# Side-chain swaps in a minibinder for carbon storage regulator

The target was the carbon storage regulator of Gammaproteobacteria.

Target sequence: AMSYLVLQRHANEQIVLTANPDVSDEELIRNIRDQGIAVCVTRTGEKTLSLGISAPASMLILRAELLKPYVL

Starting binder sequence: SRAMRTIKRLVKEGKLVAADSYVQQLGAAGEGVSAQELARLEWTDAEKDEFSRLFDQQAAAFRAGDDARAERIYAQMDAVFRRVLRRNRQ

All structures and binding effects here were predicted, not measured, and could be mistaken.

## A18Q and D20R

In binder helix 2, A18 had no steady contact, while D20 packed against target L67 and hydrogen-bonded to the K68 backbone. According to the structural model, the swaps increased binding, and this candidate became the baseline.

Q18 hydrogen-bonded to the backbone of target A19. R20 kept L67 and bonded to the L66 backbone, which binder Q24 released. Both new side chains are long hydrogen-bond donors, which may have suited exposed backbone carbonyls.

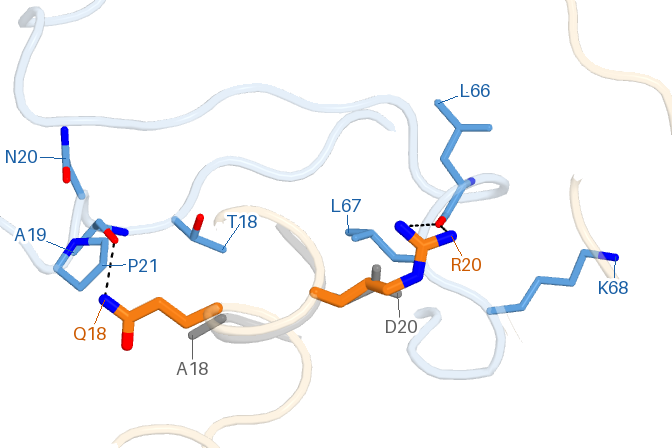
D20R and A18Q near target A19 and L66–K68, with old side chains gray, new ones orange and target residues blue. These views use one predicted model apiece and draw its polar contacts as dashes; only those that persist from model to model count as bonds in the text.

## R2A and A39S

R2, in binder helix 1, formed a salt bridge with target D22. A39, in helix 3, touched target L7 and bonded to R63 through its backbone. Under these swaps, predicted affinity held steady, and the baseline stayed.

S39 kept both interactions. A2 lost the salt bridge, which therefore seemed dispensable.

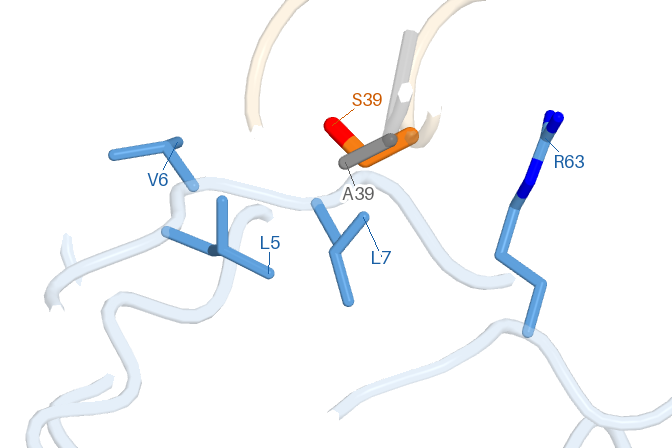
A39S beside target L5, V6, L7 and R63.

## R20M and Q36I

Binder R20 held target L66 and L67, while Q36, in helix 3, lay against target L5 and bonded to the V6 backbone. The prediction put this candidate far behind the baseline.

No reliable binding pose emerged. Neither new side chain could donate a hydrogen bond, so losing both polar anchors was a plausible cause.

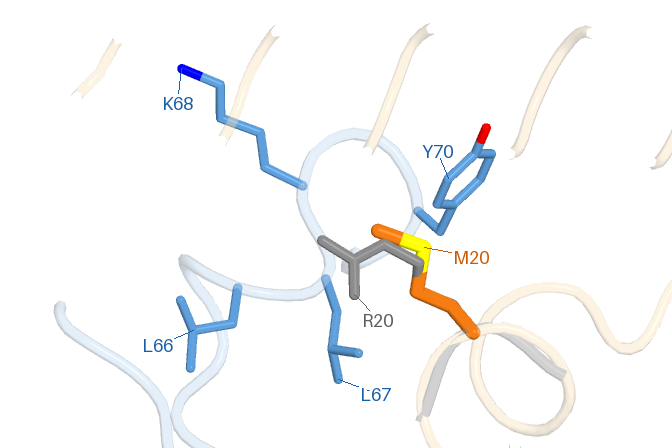
R20M beside target L66, L67, K68 and Y70.

## R20K and K48V

Binder R20 again began on target L66 and L67, and K48, in helix 4, rested against target E65 and L66. For this variant, the modelled interface bound better, and it became the baseline.

K20 packed against target L67 and Y70 and bonded to the K68 backbone, while V48 only grazed the target. Lysine's hydrocarbon stem and charged tip may have fitted this mixed surface, though the swaps shared the credit.

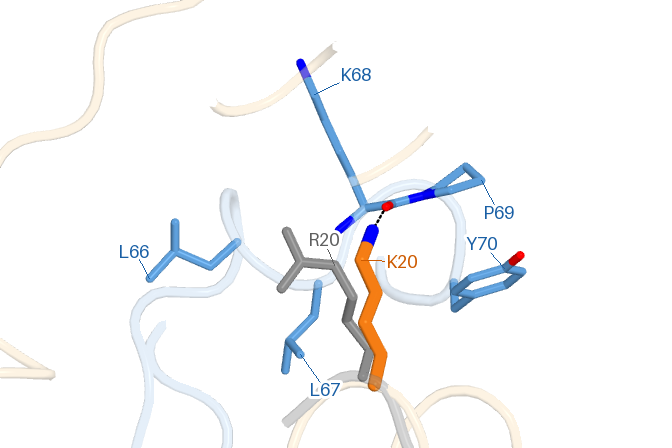
R20K beside target L66–Y70.

## Q18A and A39S

Binder Q18 bonded to the target A19 backbone, and A39 now touched L5 and L7 while bonding to R63. Modeling suggested that, upon these swaps, the binder lost much of its affinity.

The bonds to A19 and R63 disappeared, and binder S21 left target T18. Since A39S had been tolerated earlier, the damage probably involved Q18A or the combination.

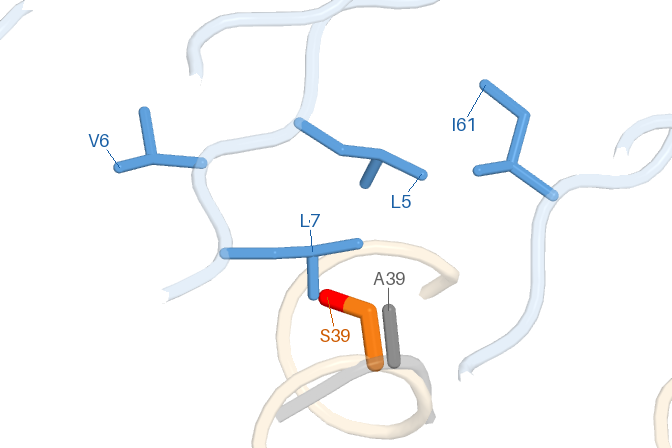
A39S beside target L5, V6, L7 and I61.

## Q24L and S52D

Q24, in binder helix 2, packed against target L62, and S52, in helix 4, brushed K68. The predicted verdict on the pair was a probable impairment.

L24 traded target L62 for L66, and D52 formed no salt bridge with K68. Binder K20 gained a backbone bond, but Q18 and S21 lost their holds on target A19 and T18, suggesting that helix 2 had shifted.

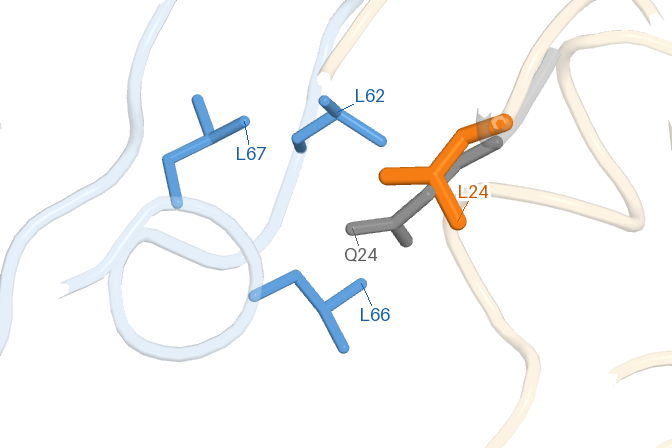
Q24L beside target L62, L66 and L67.

## L10I and A39L

L10, in binder helix 1, rested on target P21, while A39 sat against L5 and L7. According to the structural model, the swaps sharply decreased binding.

The model could not place this candidate with confidence. Both positions stayed hydrophobic, so shape may have been the problem, but no contacts were available to show where.

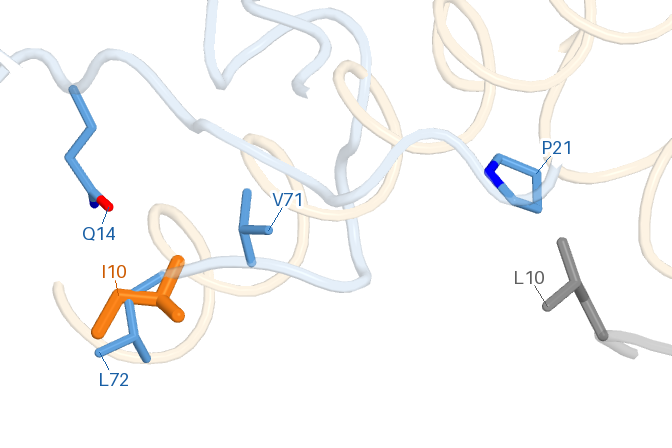
L10I laid onto the earlier design's pose, with target Q14, P21, V71 and L72.

## Q18A and V48K

Binder Q18 bonded to target A19, while V48 skimmed E65, L66 and K68. Under these two reversions, computed affinity went down.

K48 regained packing against target L66, but A18 made no steady contact. Both candidates carrying Q18A had now fallen behind, which cast suspicion on that swap without isolating it.

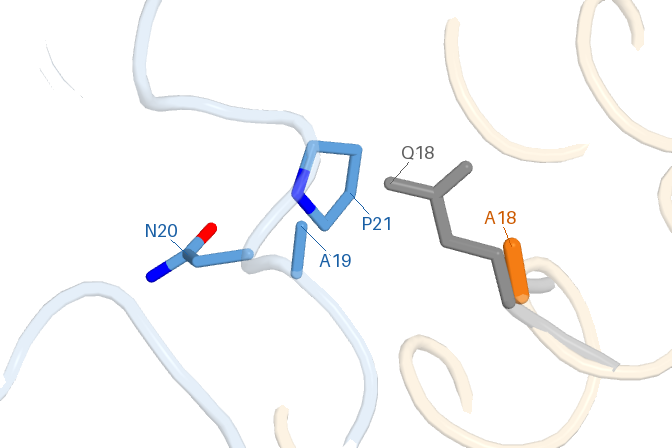
Q18A beside target A19, N20 and P21.

## R2Q, R9A and A39G

In binder helix 1, R2 paired with target D22 and R9 grazed P21. A39 touched target L5 and L7. If tested, this candidate was expected to come out far behind the baseline.

Q2 and A9 made no steady contact, and G39 kept only its backbone bond to target R63. Binder Q36 also lost L5, and S21 moved from T18 to L60. Because losing R2 had been tolerated, glycine was a likely culprit: it offers no side chain for packing and tends to destabilize helices.

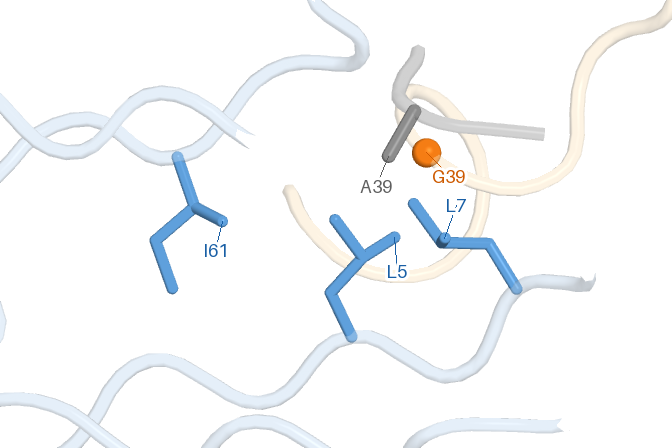
A39G beside target L5, L7 and I61.

## Y22R and F55W

Y22, in binder helix 2, packed against target P21 and D22 and hydrogen-bonded to D22. F55, in helix 4, lay against target Y70. For this variant, predicted binding was far worse.

No dependable pose was found. Arginine removed a ring that could cover proline, and tryptophan may have crowded target Y70; either could have been responsible.

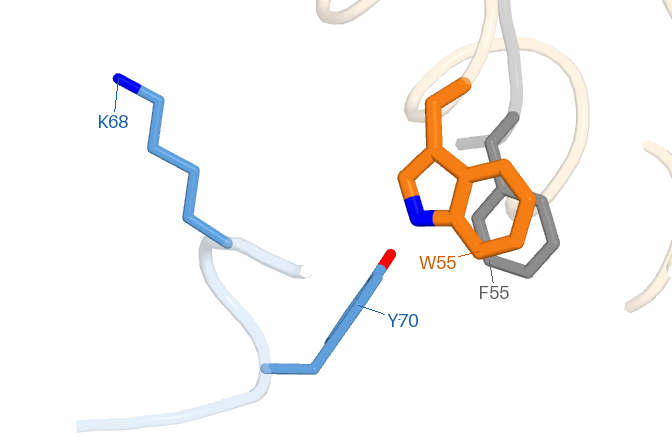
F55W laid onto the earlier design's pose, with target K68 and Y70.

## Q24I, G30Q and D49R

Binder Q24 touched target L62, G30 in helix 2 had no steady contact, and D49 in helix 4 formed a salt bridge with target K68. Modeling suggested that the binder gained affinity, and this candidate became the baseline.

I24 spanned target L62 and L66, and binder K20 added a bond to the L66 backbone, though A39 lost L5. Neither Q30 nor R49 made steady contact. Isoleucine's fit between the leucines was the most direct explanation, although replacing glycine could also have steadied the helix.

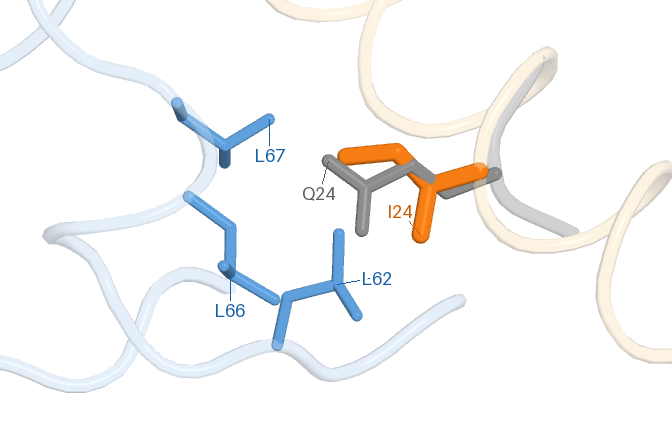
Q24I beside target L62, L66 and L67.

## L10S, I24V and E42R

Binder L10 packed against target P21, I24 against L62 and L66, and the loop residue E42 grazed R63. The computed effect on target binding was a probable impairment.

S10 only brushed P21, V24 lost L66, and R42 made no steady contact. Binder T6, R9 and Q18 found new contacts around target P21 and D22, but these apparently could not offset the reduced hydrophobic packing.

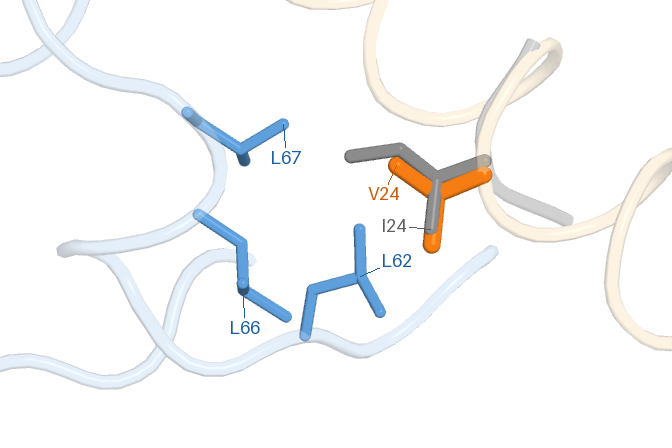
I24V beside target L62, L66 and L67.

## Q18G and Q25N

In binder helix 2, Q18 bonded to target A19, while Q25 packed against L60 and bonded to the I61 backbone. According to the structural model, binding was about unchanged, so the baseline stayed.

Both hydrogen bonds vanished, although N25 kept L60. A new salt bridge between binder E42 and target R63 may have compensated. The Q18 bond was thus apparently not essential, and the contacts did not settle why the alanine candidates had fared worse.

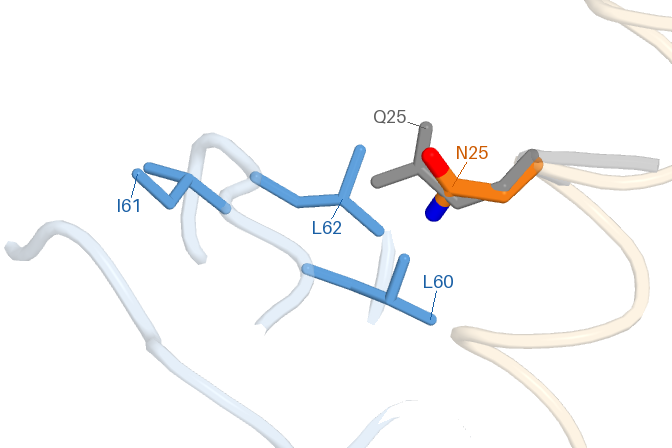
Q25N beside target L60, I61 and L62.

## Y22W and L38M

Binder Y22 engaged target P21 and D22, while L38, in helix 3, packed against L62. Under these swaps, predicted affinity fell.

W22 touched target N20, P21 and L60 but lost the bond to D22, and M38 only skimmed L62 and L66. Tyrosine's hydroxyl and leucine's compact shape may each have mattered more than extra reach.

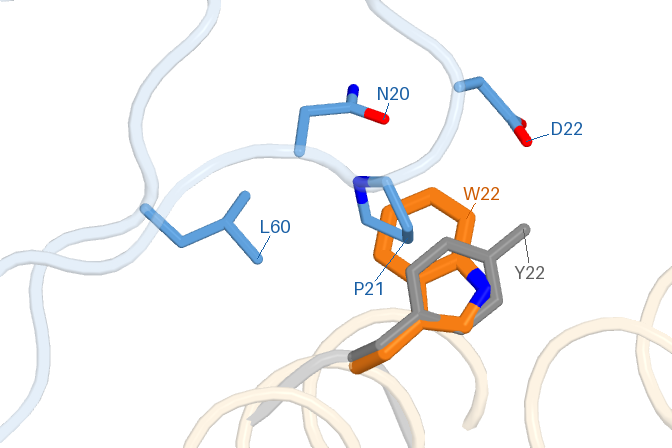
Y22W beside target N20, P21, D22 and L60.

## Q18Y and D56W

Binder Q18 hydrogen-bonded to target A19, and D56, in helix 4, to target Y70. The model placed this candidate far behind the baseline.

Y18 packed against T18 and A19, and W56 against Y70, but both bonds were gone. Binder S21 also lost target T18, and Q36 its bond to V6. The bulky rings may have pushed the binder out of register.

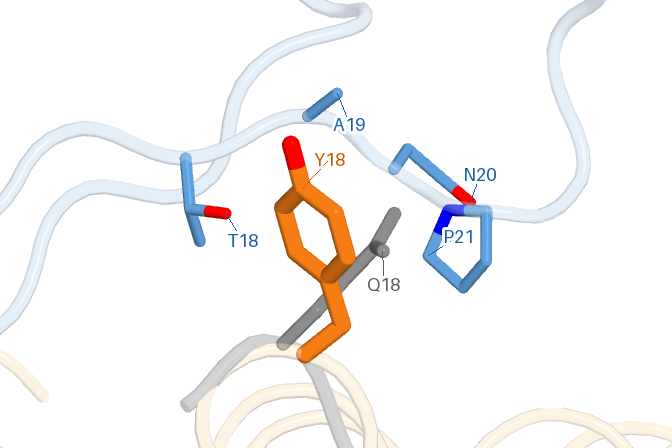
Q18Y beside target T18–P21.

## I24G and D56E

Binder I24 bridged target L62 and L66, and D56 bonded to Y70. For this variant, the modelled interface bound far worse.

E56 preserved the bond and added packing against Y70, and binder E42 paired with target R63. G24, however, made no steady contact, so the emptied hydrophobic site was the likelier cause.

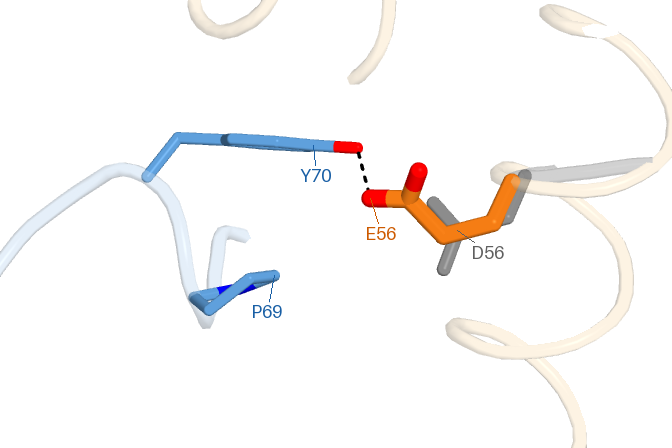
D56E beside target P69 and Y70.

## Q36I and D56Y

Binder Q36 touched target L5 and bonded to the V6 backbone, while D56 bonded to Y70. Modeling suggested that the binder lost affinity.

I36 kept L5 but could not make the bond. Y56 settled against target P69, and binder L16, K20 and F55 all lost Y70. As with tryptophan, a ring at position 56 seemed a poor substitute for an acidic hydrogen-bond acceptor.

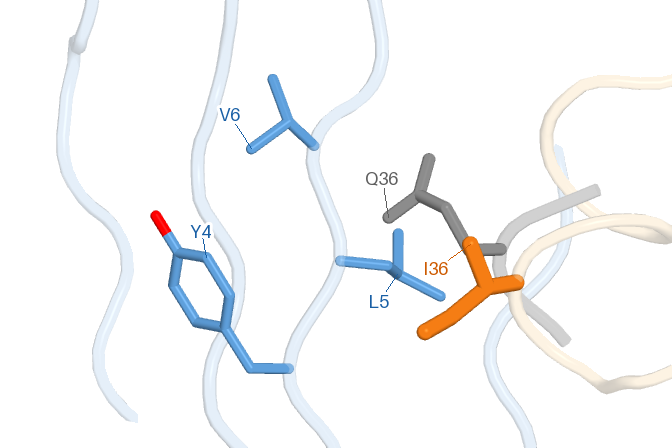
Q36I beside target Y4, L5 and V6.

## R9E, Q18Y and F55H

Binder R9 grazed target P21, Q18 bonded to A19, and F55 packed against Y70. The prediction for the trio was a probable, and large, impairment.

The pose was too uncertain to interpret. Q18Y had already appeared in one poor candidate, and the more polar histidine may have weakened packing on Y70, but neither was isolated.

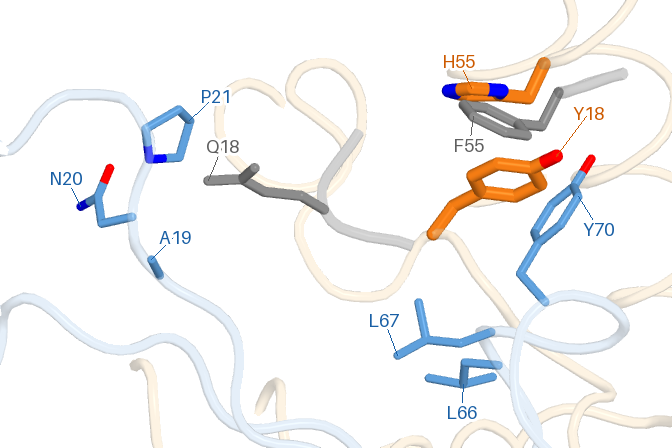
F55H and Q18Y laid onto the earlier design's pose, with target A19–P21, L66, L67 and Y70.

## Q25H and A39I

Binder Q25 touched target L60 and bonded to the I61 backbone, while A39 touched L7 and bonded to R63. According to the structural model, the swaps increased binding, and both were kept.

H25 preserved its contacts and added target L62. I39 kept the R63 bond and packed against L5, L7 and I61, while binder A35 gained L5 and R40 bonded to the V6 backbone. Isoleucine probably filled a hydrophobic patch that alanine had only partly covered. The earlier leucine candidate may have suffered from its different branching or from the accompanying L10I.

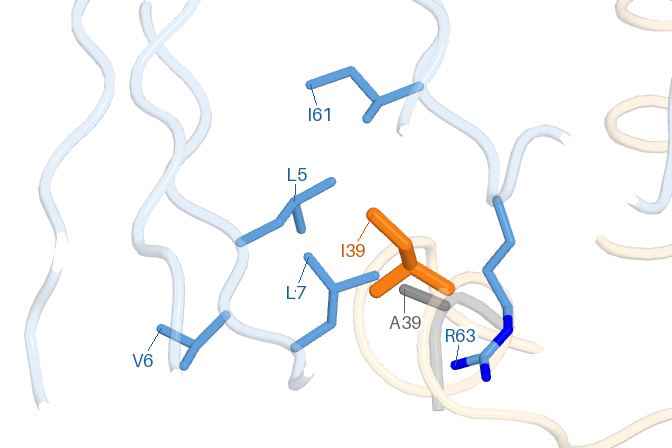
A39I beside target L5, V6, L7, I61 and R63.

## The final design

This last candidate was the best overall, with a confidently modelled interface and far better predicted binding than the start. It carried A18Q, D20K, Q24I, Q25H, G30Q, A39I, K48V and D49R.

Final binder sequence: SRAMRTIKRLVKEGKLVQAKSYVIHLGAAQEGVSAQELIRLEWTDAEVREFSRLFDQQAAAFRAGDDARAERIYAQMDAVFRRVLRRNRQ

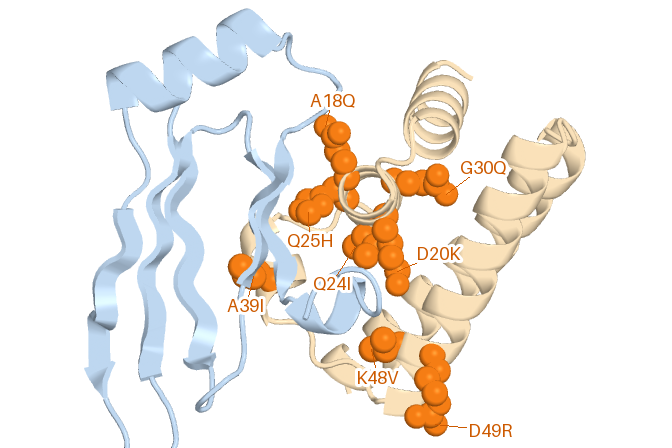
The final complex, with the target pale blue, the binder pale orange and side chains that differ from the start as orange spheres.

## What the target wanted

The predictions favored hydrophobic packing on the target's strands: binder I39 against L5, L7 and I61, I24 and L38 against L62, and H25 against L60 and L62. Around that packing, they favored donors to the target backbone, with K20 reaching L66 and K68, H25 reaching I61, Q36 and R40 reaching V6 and, less critically, Q18 reaching A19. At the edges, they favored binder L10 and Y22 on target P21, S21 on T18, and F55 with an acidic residue at 56 around Y70.

The predictions disfavored glycine at binder positions 24 and 39, valine or leucine in place of isoleucine at 24, large rings at 18 and 56, replacements for Y22 and F55, and purely hydrophobic side chains at 20 and 36. The salt bridges from binder R2 and D49 looked expendable. Because swaps always came in groups, each of these preferences remained an inference.